# A nanobody against a DUF1203 domain-containing protein

The target was a DUF1203 domain-containing protein from Pseudomonadota.

Target sequence: MTYRINGLAPDPFLKFYGLSDAALAESGVIRYEVETCPGFPDRIGMKDIAPGENALLLNYEHLPVSSPYRSCHAIFVQEGADRAYDRVGVVPEVMTRRAIALRGVDERGFIVDADIAQGNEIEPLIHRLFENSAVDYIHAHHAHNAKHGCFSGLIERV

Starting nanobody, numbered sequentially rather than by an antibody scheme: QVQLVESGGGSVQAGGSLRLSCAASGNTSSIKAVGWFRQAPGKEREGVAALRTRIGYTYYADSVKGRFTVSLDNAKNTVYLQMNSLKPEDTALYYCAAMGLNKNADYFKPEQYAYWGQGTQVTVSA

The predicted pose of the binder on its target:
């Protein structure tokens, strides 16, 4: 068994690209010009946004389930990102740099198992969570990103 | 127990657009993903795009990224494939397929899909 890791599709965010700060504010979106790296993990391409590039801060329903675990929070996306991260058997740099919380979500949308690992050591935890046949997918979070959204990405069996 | 009906195929010149529809009926709560496949004459059926219906994640073959978009209309129980900037090599019979629960995230493997539509022809002329 191996795993597949995915970032968000860019489609819901395309409408914000190139808008003025005032137009973005009408949708509750804030543009930041990135000055330091790491610090602005993009949820589309799953990389830390480079200095001189723009990050959009926006509220996103990152766990769109019907259970009590349904969750929205602020996330960063890179302005102009047009290709979602999609890799088999490869842990993206945004995860390897950080402590990562993994939450096993079942078909009802309930979190049924969870644990934390250092990002460069999450593969054994992915395999352990997927030993539970009730786990449909793993919803990953940056464990120490308390200020600007902890959501990281989706992990599935392949 | 799930029935899929494709529509929207046709002929178009290169650079044009078409939107395919996949209307689903029956026990759609047992479906975790819908995939689009295509088969050109003399070639094997290949995965094109897929959608995780409950959580909204989308997947694309490299050959169609940036040109094709898959989406879902929950009210109509219909998955769409918007195909822009069409090329002659996109000419094929296009199928939608539905993946049941307890399947791996191999969205472009036909054997992961339990239910198949009849197909709709797309022809792109130079």
């Amino acid at each position: 068994m191996t795993y597949r890791i995915n970032g968000l599709a860019p489609d819901p965010f395309l409408k914000f690209y190139g808008l003025s700060d005032a137009a973005l504010a009408e949708s509750g979106v804030i543009r930041y010009e990135v000055e330091t790296c790491p610090g602005f993990p993009d949820r589309i391409g799953m990389k830390d946004i480079a200095p001189g590039e723009n990050a959009l801060l926006l509220n996103y329903e990152h766990l769109p389930v019907s259970s009590p675990y349904r969750s929205c929070h602020a996330i960063f996306v890179q302005e102009g990102a047009d290709r979602a991260y999609d890799r088999v058997g490869v842990v993206p740099e945004v995860m390897t740099r950080r402590a990562i919380a993994l939450r096993g979500v079942d078909e009802r949308g309930f979190i049924v198992d969870a644990d934390i690992a250092q990002g460069n050591e999450i593969e054994p935890l992915i395999h352990r969570l997927f030993e539970n046949s009730a786990v449909d997918y793993i919803h990953a979070h940056h464990a120490h990103n308390a200020k600007h959204g902890c959501f990281s990405g989706l992990i599935e069996r392949v | 127990q799930v029935q899929l009906v494709e529509s929207g195929g046709g002929s178009v010149q290169a650079g044009g657009s078409l939107r395919l529809s996949c209307a689903a009926s029956g026990n759609t709560s047992s479906i975790k993903a819908v995939g689009w496949f295509r088969q050109a004459p003399g070639k094997e059926r290949e995965g094109v795009a897929a959608l995780r219906t409950r959580i909204g994640y989308t997947y694309y073959a490299d050959s169609v990224k940036g040109r094709f978009t898959v989406s879902l209309d929950n009210a109509k129980n219909t998955v769409y494939l918007q195909m822009n900037s069409l090329k002659p090599e996109d000419t094929a019979l296009y199928y939608c397929a539905a993946m049941g629960l307890n399947k791996n995230a191999d969205y472009f493997k036909p054997e992961q899909y339990a239910y198949w539509g009849q197909g709709t022809q797309v022809t792109v002329s130079a």

All structures and changes in binding described here were computed predictions, not laboratory measurements.

## The tyrosines and their neighbours in CDR2 and CDR3

The first mutant combined Y57R and Y107L. In the binder's CDR2, Tyr57 lay against target Asn6, Leu8 and Leu154, while Tyr107 in CDR3 rested on target Glu156 and hydrogen-bonded to it. With both substitutions introduced, the predicted verdict for binding was severe impairment. The nanobody could no longer be placed reliably on the target, so there were no new contacts to read. Losing two aromatic rings was a plausible cause, but their shares could not be separated.

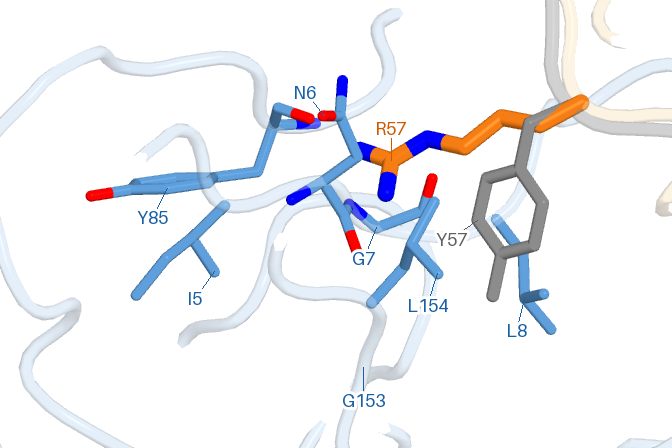
Y57R laid onto the earlier design's pose near target Asn6, Leu8 and Leu154, with the old side chain in gray, the new one in orange and target residues in blue. Throughout, dashed lines are the polar contacts of just the one model drawn; the discussion ignores those that don't recur across predictions.

The next mutant, again made from the starting design, paired Y57V with N104S. It replaced the same ring over target Asn6, Leu8 and Leu154, along with a CDR3 asparagine that touched target Arg157 and Val158. The pair appeared to impair predicted binding greatly, and no dependable binding mode emerged. Valine may have been too short to cover the tyrosine's patch, although the serine could also have contributed.

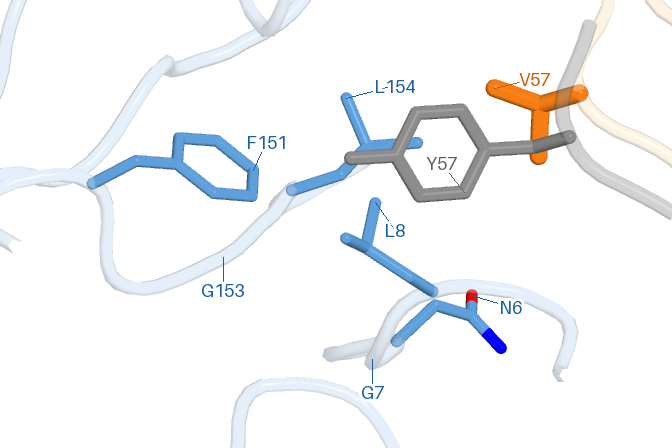
Y57V beside target Asn6, Gly7, Leu8 and Leu154.

I55A was then combined with Y107V. Binder Ile55 sat among target Pro64, Tyr137 and Leu154, and Tyr107 held its hydrogen bond to target Glu156. With these swapped in, the nanobody ended up a far weaker binder in the prediction, and its position on the target was uncertain. Both substitutions removed packing surface and one also removed a hydrogen-bonding hydroxyl, so either could have been responsible.

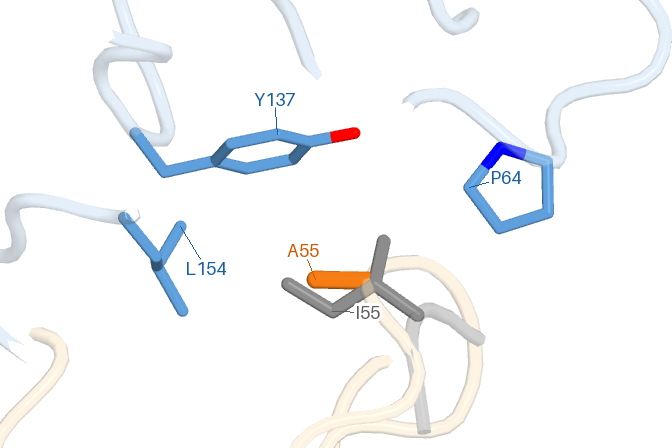
I55A among target Pro64, Tyr137 and Leu154.

## CDR2 along the target's N-terminal segment

Another mutant carried I55Y and T58F. Binder Ile55 occupied the patch formed by target Pro64, Tyr137 and Leu154, whereas Thr58 only grazed target Ala9. Against the starting design, still the best design so far, the mutant was at a predicted disadvantage.

Tyr55 kept target Pro64 and Tyr137 and hydrogen-bonded to the latter, but lost Leu154. Phe58 lay against target Ala9 and Asp11. Elsewhere, binder Lys32 gained a salt bridge to target Glu156, and binder Gly56 and Tyr59 gained hydrogen bonds to target Ala9 and Asn6, respectively. Binder Arg54 lost its bond to the backbone of target Glu107. The losses may have outweighed the gains, but the contacts alone did not settle it.

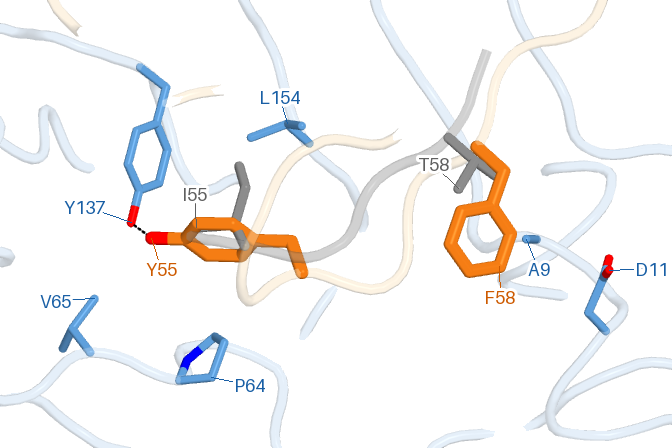
I55Y and T58F with target Ala9, Asp11, Pro64, Tyr137 and Leu154.

T58R and Y59W changed adjacent CDR2 residues. Thr58 had only its glancing contact with target Ala9, while Tyr59 leaned on target Arg4 and Asn6 and hydrogen-bonded to Glu156. Once the pair was introduced, the computed verdict was improved binding, and this became the best design so far.

Arg58 rested against target Ala9 and Asp11 and formed a salt bridge with the aspartate, while Trp59 kept only target Asn6. The binder's framework Tyr60 now touched and hydrogen-bonded to Asp11 too, and binder Asp62 paired with target Arg83. Binder Arg54 lost its bond to target Glu107, and binder Asn104 lost contact with target Arg157. Giving Asp11 a positive partner seemed the likeliest benefit, though neither substitution was tested alone.

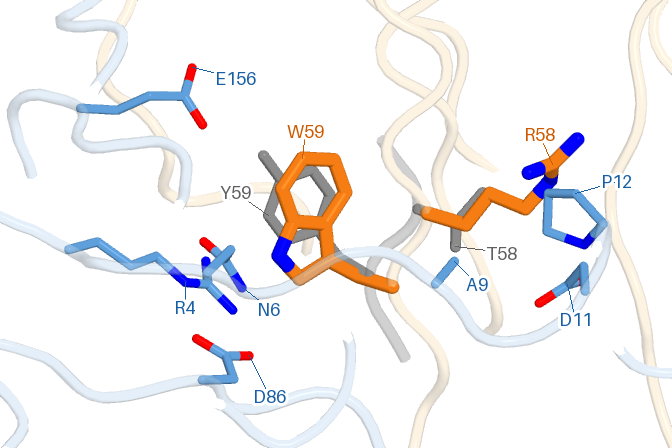
T58R and Y59W with target Arg4, Asn6, Ala9, Asp11 and Glu156.

## Around the target's C-terminal strand

With Arg58 and Trp59 carried forward, the next mutant added R52S and Y107F. Arg52 in CDR2 formed salt bridges with target Asp136 and Glu156, and binder Tyr107 hydrogen-bonded to that same glutamate. In the calculation, these substitutions appeared to damage binding severely, leaving no trustworthy pose. Together they removed a positive charge and a hydroxyl from around Glu156, which probably left the acidic patch short of partners.

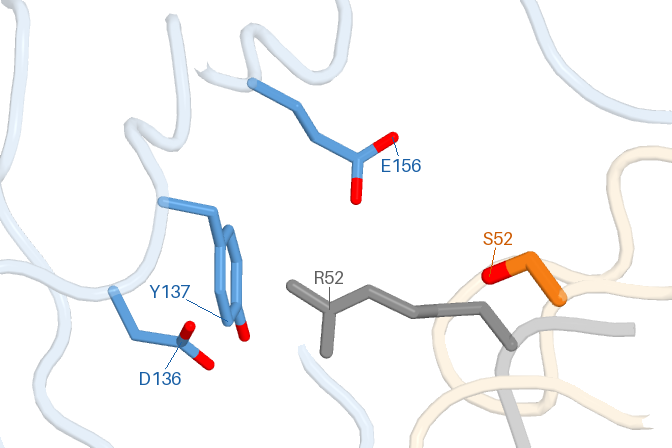
R52S near target Asp136, Tyr137 and Glu156.

N104I and D106M came together in CDR3. Asn104 touched target Val158, and Asp106 by now only brushed target Arg4 and Val158. Swapping in both gave a stronger predicted binder, which became the best design so far. Ile104 and Met106 each settled against Val158. Nonpolar side chains presumably suited the valine better than an amide and a carboxylate had, but the credit belonged to the pair.

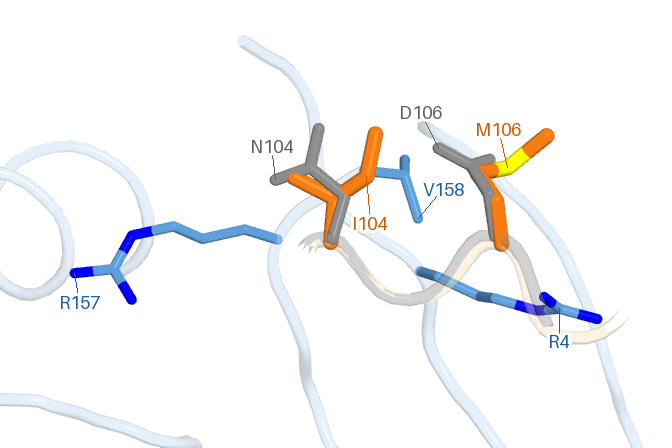
N104I and D106M near target Arg4, Arg157 and Val158.

Y57R was then tried alone on this new background, where binder Tyr57 covered target Asn6, Gly7, Leu8 and Leu154. Between the mutant and the best design so far, the predicted advantage went to the existing design. Arg57 retained only Leu154. Although binder Trp59 also reached that leucine, Ile55 lost target Pro64, and Arg58 lost its packing against target Ala9 and Asp11. The flat ring seemed both to cover its own patch and to help seat its CDR2 neighbours, and it was retained.

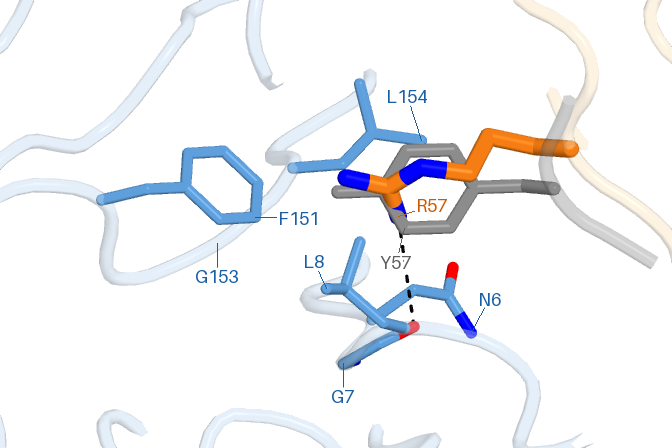
Y57R beside target Asn6, Gly7, Leu8 and Leu154.

## The loop at target Glu107

L101F replaced a CDR3 leucine that rested on target Glu107. With this substitution introduced, the modelled verdict was an improvement, and the mutant became the best design so far. Phe101 kept Glu107 and extended to target Asp136. The broader side chain probably covered more surface, a reminder that acidic residues offer carbon atoms for packing as well as charge.

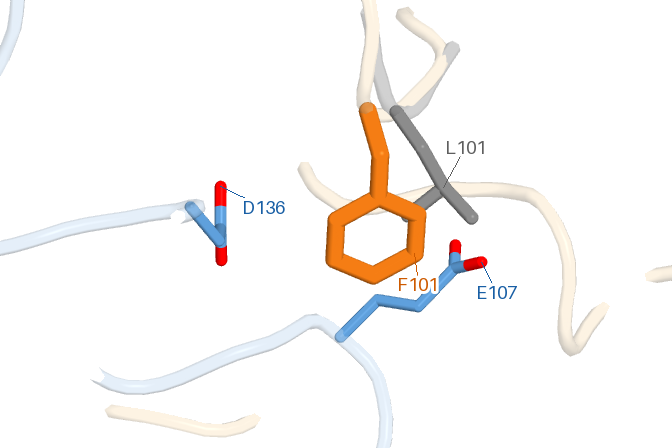
L101F beside target Glu107 and Asp136.

R54T and F101S were made together on that design. Arg54 in CDR2 was once more hydrogen-bonded to the backbone of target Glu107, and Phe101 lay across target Glu107 and Asp136. The combination appeared to weaken predicted binding sharply. The nanobody shifted, leaving Thr54 in marginal contact with target Pro64 and Ser101 scarcely reaching Glu107. The short replacements probably could not hold this side of the interface, though which mattered more was unresolved.

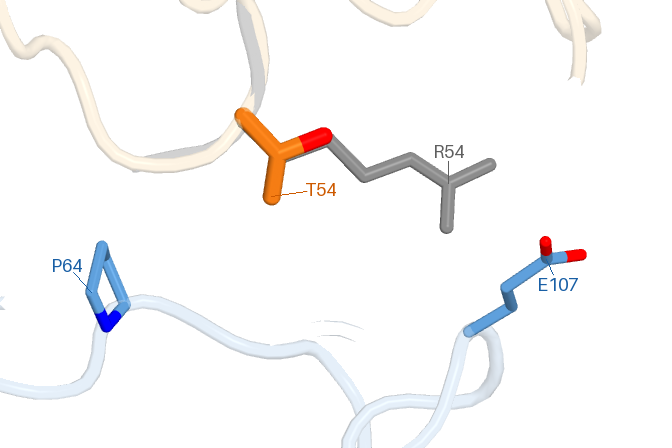
R54T near target Pro64 and Glu107.

## Contacts on and beside the target's strands

A105G removed a single methyl group from CDR3. Ala105 sat against target Glu156, and its backbone hydrogen-bonded to target Arg4 and to the backbone of Arg157. With glycine swapped in, the nanobody ended up a much weaker predicted binder, with no reliable placement. Glycine can make the same backbone bonds in principle, so the likely costs were lost packing and a more flexible loop that held those bonds less readily.

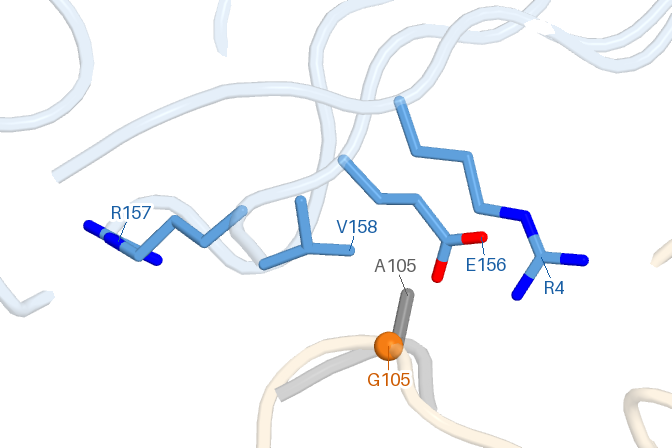
A105G laid onto the earlier design's pose, with target Arg4, Glu156, Arg157 and Val158.

I55F changed only the CDR2 isoleucine lodged among target Pro64, Tyr137 and Leu154. In the computed comparison, the advantage lay heavily with the best design so far. Phe55 touched Pro64 and Tyr137 but missed Leu154, just as tyrosine had. This suggested that the site needed a compact, branched shape, and that hydrophobicity alone was not enough.

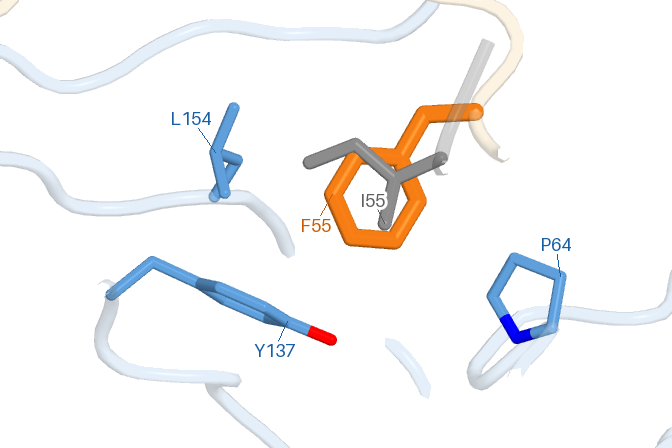
I55F among target Pro64, Tyr137 and Leu154.

K32R altered the CDR1 lysine that formed a salt bridge with target Asp136. When it was introduced, the predicted verdict was a large impairment. Arg32 paired with both target Asp136 and Glu156, and binder Lys103 gained contact with target Glu107 and a hydrogen bond to the backbone of target Ser133. Binder Phe101, however, lost Asp136. The bulkier guanidinium may have disturbed its neighbours, but the contacts did not readily explain so large a drop.

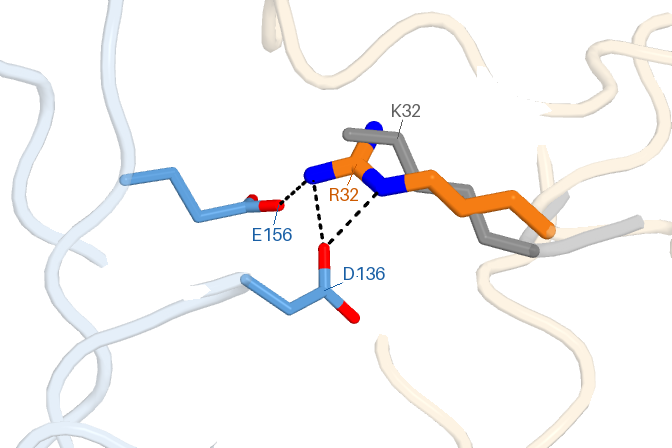
K32R beside target Asp136 and Glu156.

I104L moved the branch point of a CDR3 side chain that by then touched both target Arg157 and Val158. It appeared to have essentially no effect on predicted binding, and isoleucine stayed. Leu104 met the same residues, suggesting that this position tolerated some variation in aliphatic shape.

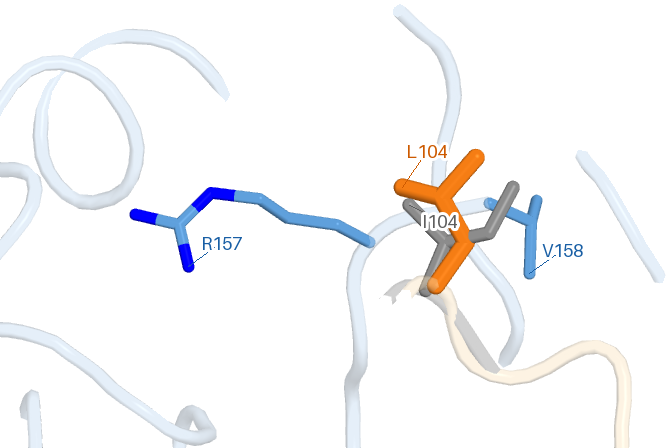
I104L against target Arg157 and Val158.

I104D put a carboxylate in place of that same isoleucine against target Arg157 and Val158. The swap left the nanobody a far weaker binder by prediction, and no convincing complex emerged. Although the nearby arginine might have offered a salt bridge, the cost of stripping water from a charge beside the valine probably dominated, along with the loss of nonpolar packing.

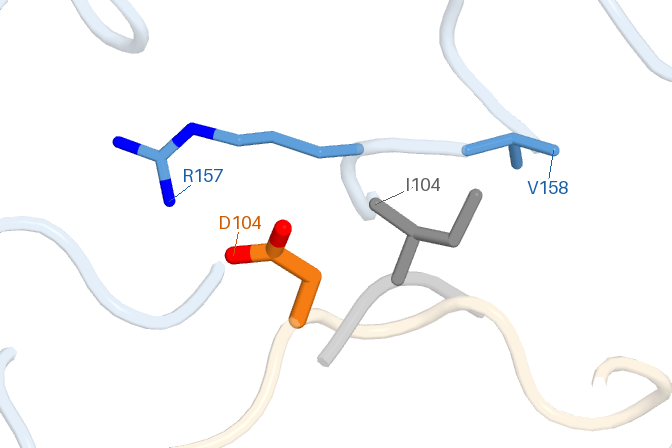
I104D against target Arg157 and Val158.

## The interface as a whole

The best design overall carried T58R, Y59W, L101F, N104I and D106M. It had a confidently modelled interface and was predicted to bind far better than the starting nanobody.

Final sequence: QVQLVESGGGSVQAGGSLRLSCAASGNTSSIKAVGWFRQAPGKEREGVAALRTRIGYRWYADSVKGRFTVSLDNAKNTVYLQMNSLKPEDTALYYCAAMGFNKIAMYFKPEQYAYWGQGTQVTVSA

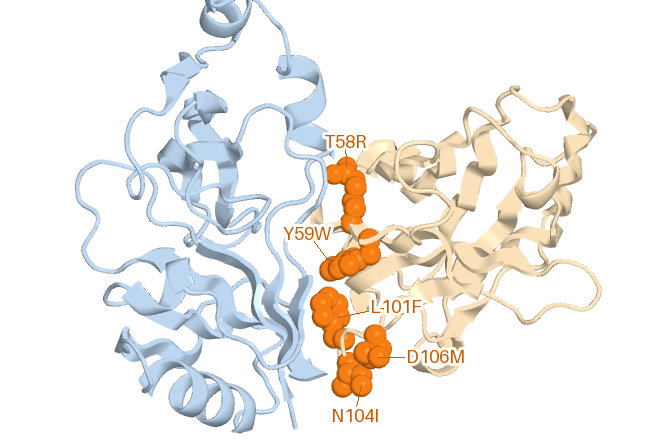
The final complex, with the target in pale blue, the binder in pale orange and side chains that differ from the start as orange spheres.

The predictions favored a binder that met the target's acidic residues with well-placed partners. Binder Lys32, Arg52 and Tyr107 served target Asp136 and Glu156, binder Arg58 and Tyr60 served target Asp11, and binder Arg54 reached the backbone of target Glu107. For packing, they favored branched Ile55 and aromatic Tyr57 around target Leu154, and a phenylalanine at binder position 101. Trp59, which arrived with Arg58, lay on target Asn6. Along the target's C-terminal strand, they favored nonpolar side chains at binder positions 104 and 106, with Ala105 between them making backbone hydrogen bonds.

Single substitutions argued against arginine at binder positions 32 and 57, phenylalanine at 55, aspartate at 104 and glycine at 105. Shortening binder Arg52 or Arg54, or replacing Tyr107, was also disfavored, though only ever tested in pairs. Overall, the predictions favored keeping the charged network and its closely fitted neighbours intact while adding complementary charge or nonpolar surface where contact had been light.